Student: The target is the C-terminal-type domain of a Sphingobium protein related to the replication initiator DnaA: MTSAADTAVSLALTMLVARIAGPAPQRRFGGKVRVADLIDTVAWFTSVDAGEIVGRTRKPVYFRPRAAVCWIACELGLGSTTVIGHALGGRDHTTVHHAVRRARALRHRDPAFRRLTDRLVNHFRDFQEN

The starting nanobody, numbered sequentially along its chain, is: EVQLVESGGGLVQPGGSLRLSCAASGFTLSSYLTAWYRQAPGKGRELVAGITSSGITFYADSVKGRFTISRDNAKNTLYLQMNSLRPEDTAVYYCAARDSEDYSSSSPSHWGQGTLVTVSS

The two are predicted to dock like this:
């Protein structure tokens, strides 16, 4: 059952992410980007339940968004792997490390995943101004 | 008890502008991930724009540069400013919210009844 439904989710994600970085409302953001913001955003654009991203399921449809969150959070410096793990349902820091490594591998092998993670990192960096 | 009520829809010519409002009652919008969706006849609902509880905004490809989402926390109201409207923007527009830190649900937990936007000459 990894067919039309998985493809449709993948295509929807690709289309949404490919355009996130366009001319956006410019208004400043004076706050700090949180891992919760990543979870909610990734859940929205992947049409995946945020509870499943945070939860314990190992289905591939939920693993890819979760790995993206872990990798992006690390790239943005939002906290240690321990902090990121706490935001992801109390996961151990070694689980976050594994997810980051898996995300790096996915970025290499899967152009759609690489485009997703690049677009999201760049988008959130606009809100992180030094 | 919890309600989202959209307003501001109507008939407008191509190139025109409209501002949609979504008044929330029974909960605080700034504690939620809030978004506008739209549904054209015979199609599914699609995300148009969203704003996180901390204020980070996102837009669908088809509306980037033309639409602006915003939130007035004092009025507990979500807005969508729609400029340079096109016939393909014709749809029922829905306000939706999901608890940003309650991960027990798979989709927005609250939906408005929708407001119709028709873009036609």
């Amino acid at each position: 059952m990894t067919s039309a439904a998985d493809t449709a989710v993948s295509l929807a994600l690709t289309m949404l992410v490919a355009r996130i970085a366009g001319p956006a409302p410019q208004r400043r953001f004076g706050g700090k980007v949180r891992v919760a913001d990543l979870i909610d955003t990734v859940a929205w654009f992947t049409s995946v339940d945020a509870g499943e991203i945070v939860g314990r399921t190992r289905k591939p449809v939920y693993f890819r968004p979760r790995a993206a969150v872990c990798w992006i959070a690390c790239e943005l410096g939002l906290g240690s792997t321990t902090v990121i793990g706490h935001a992801l349902g109390g996961r151990d820091h070694t689980t976050v490390h594994h997810a980051v490594r898996r995300a790096r591998a996915l970025r290499h092998r899967d152009p759609a995943f690489r485009r997703l993670t690049d677009r999201l990192v760049n988008h959130f960096r606009d809100f992180q101004e030094n | 008890e919890v309600q989202l009520v959209e307003s501001g829809g109507g008939l407008v010519q191509p190139g025109g502008s409209l501002r949609l409002s979504c008044a929330a009652s029974g909960f605080t919008l700034s504690s939620y991930l809030t978004a506008w969706y739209r549904q054209a006849p015979g199609k599914g609902r699609e995300l148009v724009a969203g704003i996180t509880s901390s204020g980070i905004t996102f837009y669908a490809d088809s509306v980037k540069g033309r639409f602006t989402i915003s939130r007035d926390n004092a009025k507990n109201t979500l807005y969508l400013q729609m400029n340079s409207l096109r016939p393909e923007d014709t749809a029922v527009y829905y306000c939706a919210a999901r608890d940003s830190e309650d991960y027990s649900s798979s989709s927005p937990s609250h939906w408005g009844q929708g407001t119709l936007v028709t873009v036609s000459s």

Where is the site?

Tutor: It spans target helices carrying Asp37, Asp40, Trp44, Phe45, His123, Phe124 and Phe127, and a loop with Phe29, Lys32 and Arg34. All structures and binding changes here are predicted, not measured.

Student: The start has no reliable pose to read contacts from. Is Ala35Gly/Tyr103Trp, in CDR1 and CDR3, an improvement?

Tutor: No, a predicted step backward. The pose stays uncertain, so contacts cannot explain why.

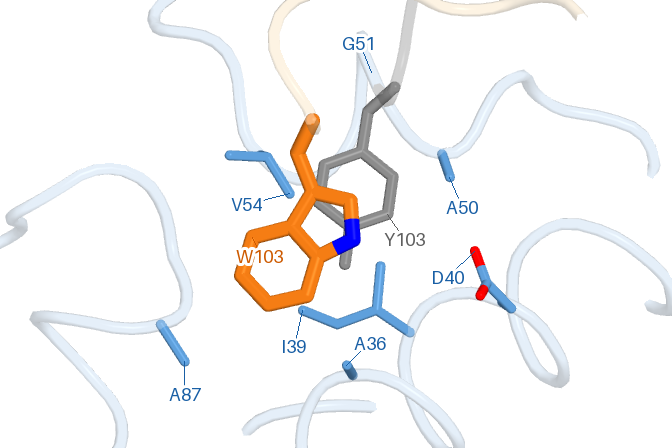
Tyr103Trp near target Ile39, Asp40 and Val54, with the old side chain gray, the new orange and target residues blue. Each close-up shows one of several predicted models, with close polar atoms joined by dashes; some don't hold up in repeat predictions, and the text doesn't count them.

Student: Is binding gained or reduced with Ile51Pro/Tyr59Phe/Glu101Asp, in CDR2 and CDR3?

Tutor: Predicted binding is reduced, again without a settled pose. Proline might distort CDR2's backbone.

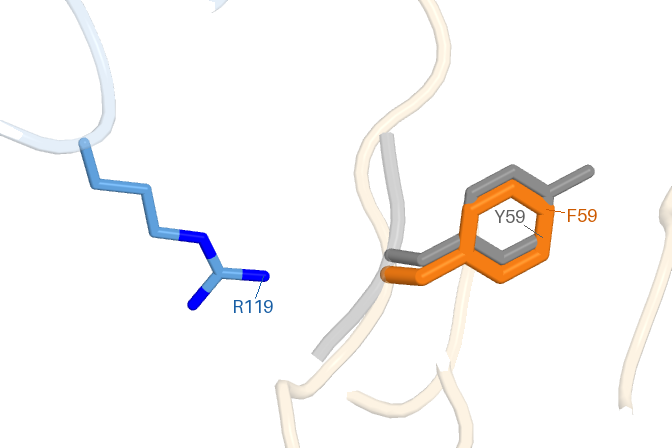
Tyr59Phe near target Arg119.

Student: Which way does affinity move with Ser54Tyr/Phe58Leu, both in CDR2?

Tutor: Downward, as modelled, with no dependable contacts to interpret.

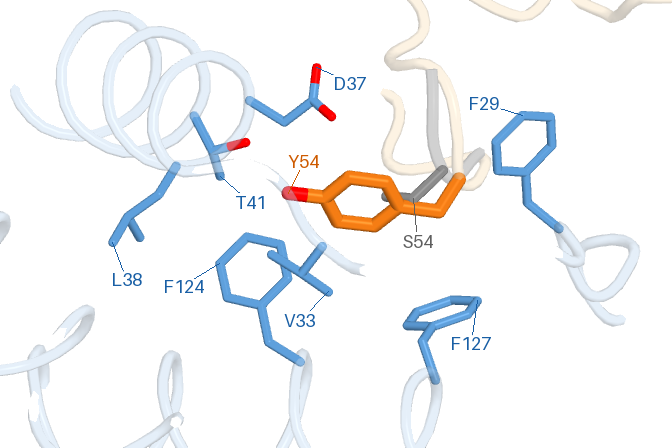
Ser54Tyr near target Phe29, Asp37 and Phe127.

Student: Does Ser54Asn/Ser109Phe, in CDR2 and CDR3, make a weaker binder?

Tutor: No, a far stronger one by prediction, and it becomes the working design. A clear pose appears: Asn54 hydrogen-bonds to target Asp37 and the Lys32 backbone, lying against Phe29 and Arg34, while binder Phe109 meets target Trp44. The amide's hydrogen bonds, the aromatic contact or both may anchor it.

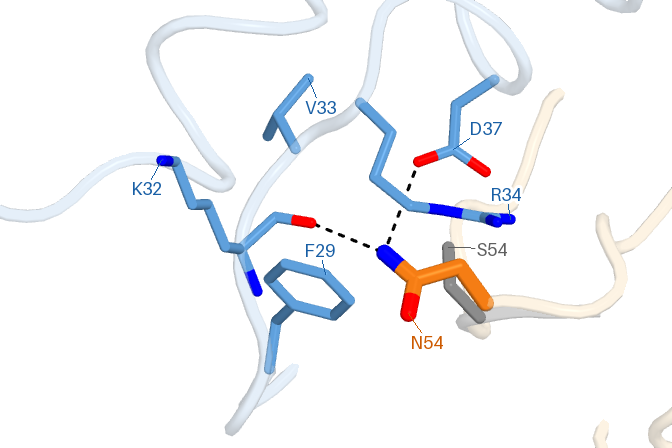
Ser54Asn near target Phe29, Lys32, Arg34 and Asp37.

Student: CDR1's Leu33 rests on target Asp40 and Trp44, and CDR3's Ser100 grazes that aspartate. How does Leu33Trp/Ser100Lys affect affinity?

Tutor: Predicted affinity falls sharply, and the pose becomes unreliable. The larger side chains may crowd this patch.

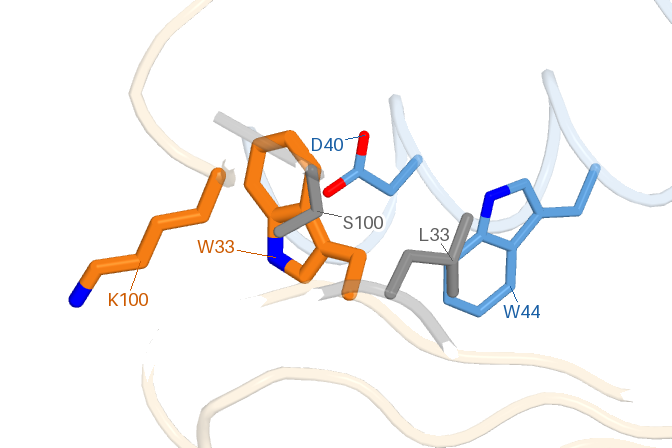
Leu33Trp/Ser100Lys near target Asp40 and Trp44.

Student: CDR2's Thr52 and Asn54 both hydrogen-bond to target Asp37. Does Thr52His/Asn54Thr improve on the working design?

Tutor: No, it is a large predicted setback, with no trustworthy pose. Replacing both partners probably spoils the bonding geometry around that carboxylate.

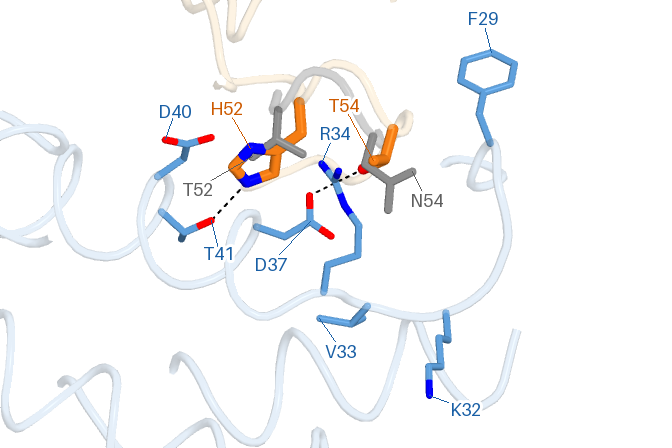
Thr52His/Asn54Thr near target Lys32 and Asp37.

Student: Asn54 bonds to target Lys32 and Asp37, and binder Thr57's backbone to target His123. Is binding gained or reduced with Asn54Gln/Thr57His?

Tutor: Reduced, in the prediction. His57 keeps the backbone bond, but the pose shifts and binder Ile56 leaves target Phe29. Gln54 touches target Arg34 and Asp37 without either hydrogen bond, suggesting its amide reaches too far.

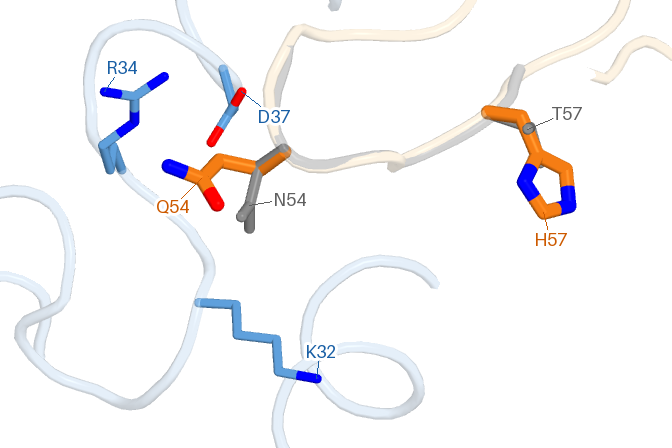
Asn54Gln/Thr57His with target Lys32, Arg34 and Asp37.

Student: CDR1's Thr34 has no steady contact. In CDR2, Ser53 hydrogen-bonds to target Arg34, and Phe58 covers target Thr41, Trp44 and Phe45. Where does affinity go with Thr34Met/Ser53Ala/Phe58Thr?

Tutor: Far upward, as computed, making this the working design. Ala53 loses the bond, Met34 brushes target Trp44, and Thr58 retains target Trp44 and Phe45. As the pose shifts, binder Thr52 settles against that tryptophan and framework Tyr37 hydrogen-bonds to it. A smaller residue 58 may permit this seating, though no swap is isolated.

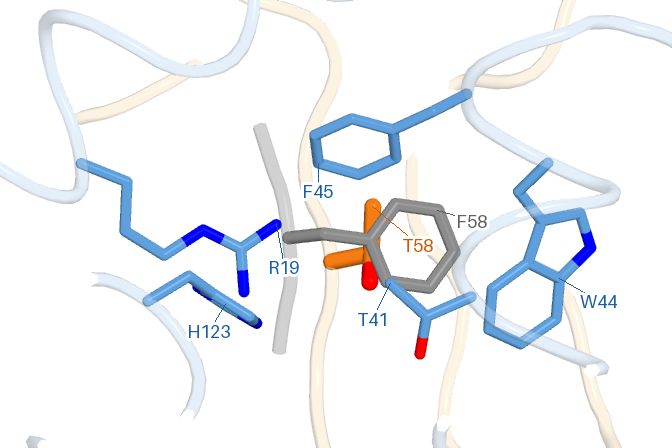
Phe58Thr near target Thr41, Trp44 and Phe45.

Student: Ile56 lies against target Phe29, Asp37, Phe124 and Phe127; binder Leu33 keeps its patch and Asn54 its bonds. Does Leu33Phe/Asn54Gly/Ile56Phe weaken binding?

Tutor: Yes, predicted binding is much weaker. Phe33 keeps leucine's partners and Gly54's backbone bonds to target Arg28 and Asp37, but Phe56 holds only target Phe124 and Phe127. Despite new CDR3 polar contacts, hydrogen bonds to target Trp44 and His123 vanish. The reshaped CDR2 probably seats poorly.

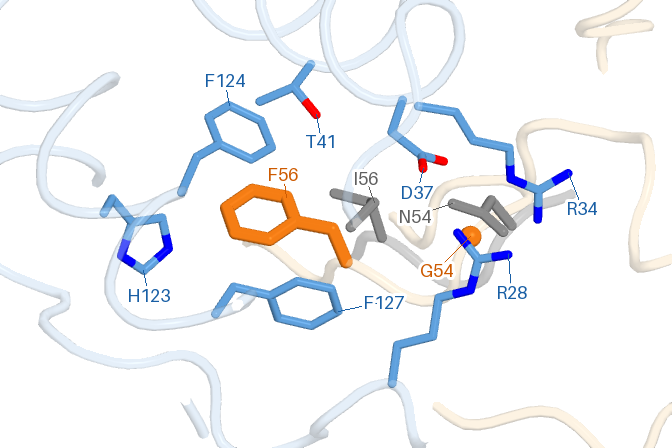
Asn54Gly/Ile56Phe near target Arg28, Asp37, Phe124 and Phe127.

Student: Met34 and Phe109 now only skim target Trp44, while Thr58 contacts it and target Phe45. What does Met34Ser/Thr58Phe/Phe109Leu do to affinity?

Tutor: Modelled affinity drops greatly. Ser34 still skims, Leu109 has no steady contact, and Phe58 touches only target Trp44, which binder Thr52 leaves. The restored ring may disturb the seating.

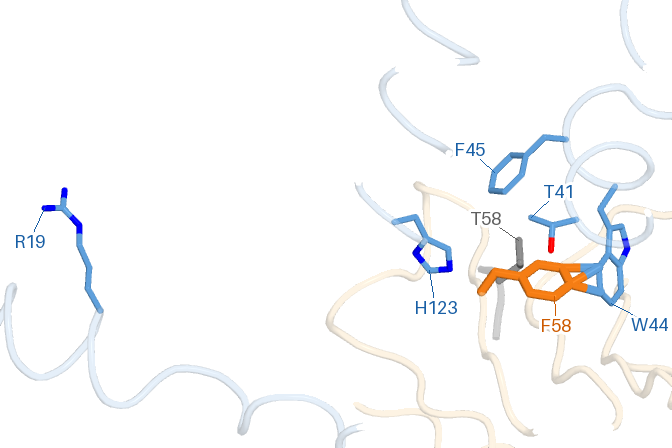
Thr58Phe near target Trp44 and Phe45.

Student: CDR2's Ile51 grazes target Trp44, and CDR3's Pro108 has no lasting contact. Is Ile51Leu/Pro108Lys an improvement?

Tutor: Yes, a predicted improvement, carried forward as the working design. Leu51 still grazes and Lys108 finds no steady partner, so contacts don't explain the gain.

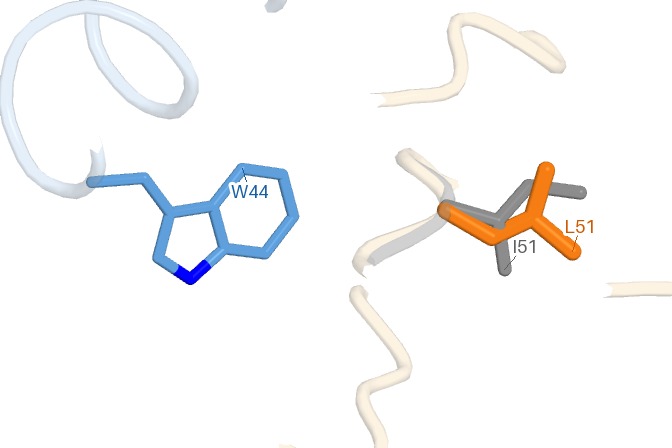
Ile51Leu near target Trp44.

Student: Thr52 contacts target Asp37 and Trp44, and Gly55 brushes target Phe29 and Phe127. Binder Tyr103 hydrogen-bonds to target Asp40 amid target Ile39, Ala50, Gly51 and Val54. Is binding gained or reduced with Thr52Tyr/Gly55Trp/Tyr103Ile?

Tutor: Greatly reduced, by prediction, leaving no convincing pose. Two big rings may overfill the CDR2 interface, and isoleucine lacks tyrosine's hydroxyl.

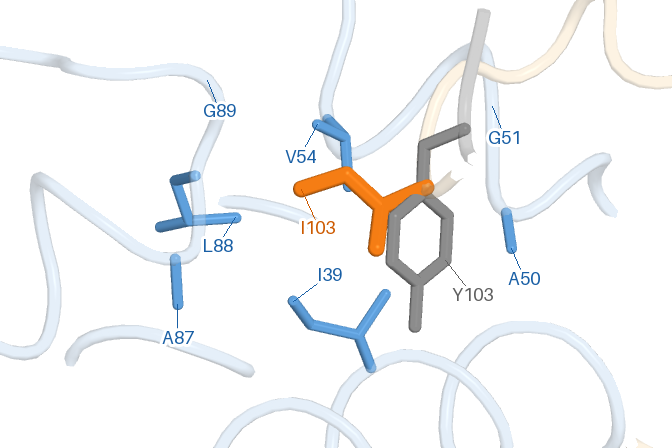
Tyr103Ile near target Ile39, Ala50 and Val54.

Student: Ile56 reaches the target's phenylalanine cluster, and Thr58 target Trp44 and Phe45. Which way does Ile56Val/Thr58Met move affinity?

Tutor: Steeply downward, as modelled. Val56 misses target Phe29. Met58 keeps threonine's partners, but binder Tyr37 loses its hydrogen bond. Valine may be too short, methionine too long, or both.

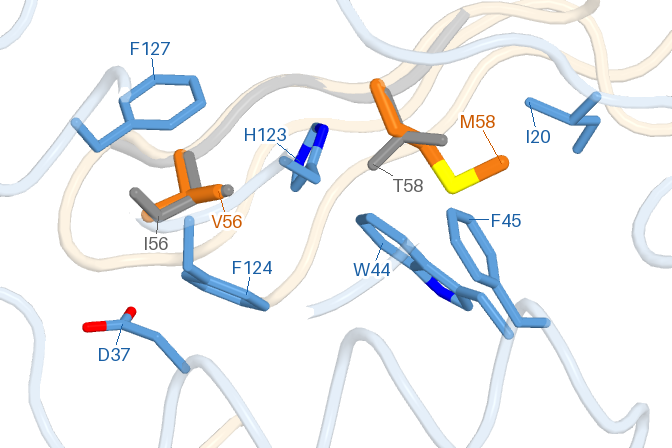
Ile56Val/Thr58Met near target Trp44, Phe45, Phe124 and Phe127.

Student: CDR2's Gly50 lightly touches target Trp44, where Thr58 also sits. Does Gly50Arg/Thr58Val make a weaker binder?

Tutor: Yes, it is expected to be far weaker, with no reliable pose. Arginine may not fit beside the tryptophan, and valine removes threonine's hydroxyl.

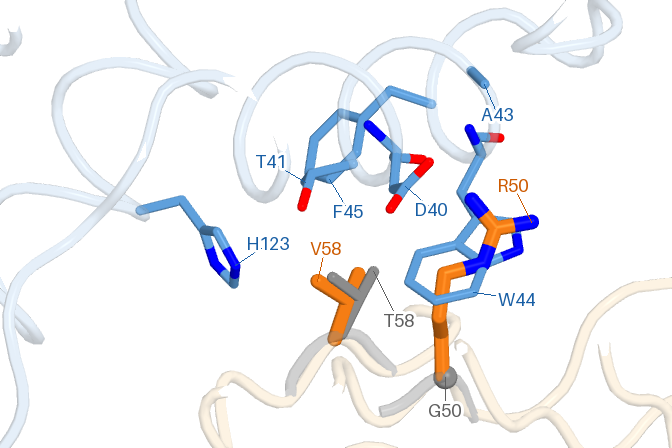
Gly50Arg/Thr58Val near target Asp40, Trp44 and Phe45.

Student: Asn54 contacts target Phe29, Lys32 and Asp37, and Thr58 the same aromatic pair as before. How does Asn54Glu/Thr58Met affect affinity?

Tutor: Computed affinity decreases sharply. Glu54 gains a salt bridge to target Arg34 but loses asparagine's hydrogen bonds, and target Asp37 may repel it. Met58 keeps the aromatic pair, yet binder Tyr37 again loses its bond.

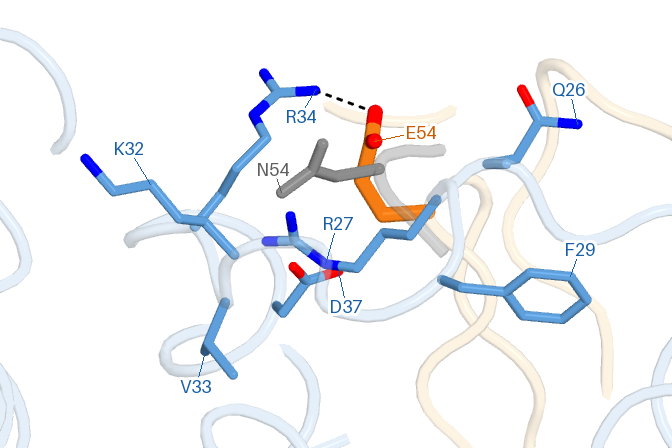
Asn54Glu near target Lys32, Arg34 and Asp37.

Student: Asn54 and Tyr103 bond to target Asp37 and Asp40 respectively, while binder Tyr59 has no steady partner. Is Asn54Val/Tyr59Asn/Tyr103Leu an improvement?

Tutor: No, this mutant is a predicted step backward. Binder Val54 meets target Asp37 and Phe127, Asn59 stays unengaged, and Leu103 keeps nonpolar contacts. Hydrogen bonds from binder positions 52, 54 and 103 disappear, probably outweighing a new salt bridge from Glu101 to target Arg34.

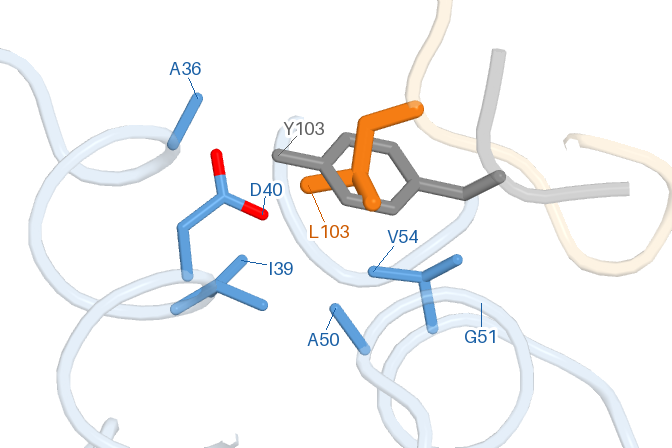
Tyr103Leu near target Ala36, Ile39, Asp40 and Val54.

Student: Asn54 and Ile56 share target Phe29 and Asp37, and Thr58 adjoins target Trp44 and Phe45. Is binding gained or reduced with Asn54Ser/Ile56Ala/Thr58Phe?

Tutor: Predicted binding is greatly reduced. Ser54 bonds only to target Asp37, Ala56 reaches only target Phe127, and Phe58 meets target Thr41, Trp44, His123 and Phe124. Binder Tyr37 and Tyr103 lose their hydrogen bonds, suggesting that redistributing CDR2's bulk unseats the wider interface.

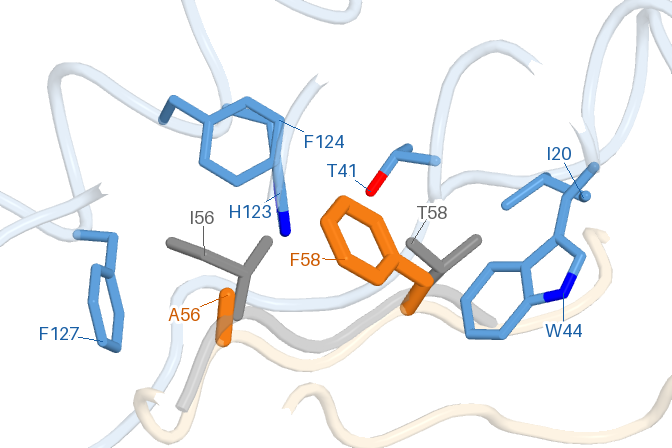
Ile56Ala/Thr58Phe near target Trp44, His123, Phe124 and Phe127.

Student: Which design is best overall?

Tutor: Thr34Met/Ile51Leu/Ser53Ala/Ser54Asn/Phe58Thr/Pro108Lys/Ser109Phe, predicted to bind far better than the start, with a confidently modelled interface: EVQLVESGGGLVQPGGSLRLSCAASGFTLSSYLMAWYRQAPGKGRELVAGLTANGITTYADSVKGRFTISRDNAKNTLYLQMNSLRPEDTAVYYCAARDSEDYSSSSKFHWGQGTLVTVSS

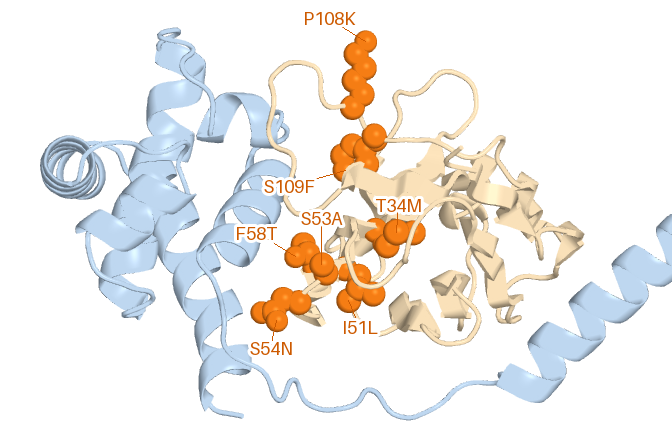
The final complex, with the target pale blue, the binder pale orange and side chains changed from the start as orange spheres.

Student: What does this target want from a binder?

Tutor: The predictions favor polar partners for its aspartates: binder Thr52 and Asn54 hydrogen-bond to target Asp37, while Tyr103's hydrogen bond and Arg98's salt bridge engage target Asp40. They also favor modestly sized side chains against its aromatics. Binder Ile56 spans target Phe29, Phe124 and Phe127, and binder Leu33, Leu47, Thr52 and Thr58 surround target Trp44, with framework Tyr37 adding a hydrogen bond. Binder Thr57's backbone holds target His123, and binder Asp61 pairs with target Arg119.

They disfavor replacing binder Asn54 or Tyr103, resizing Ile56, and adding bulk at 33, 50, 52, 55 or 58. Those swaps all come in combinations, so each position's preference remains an inference.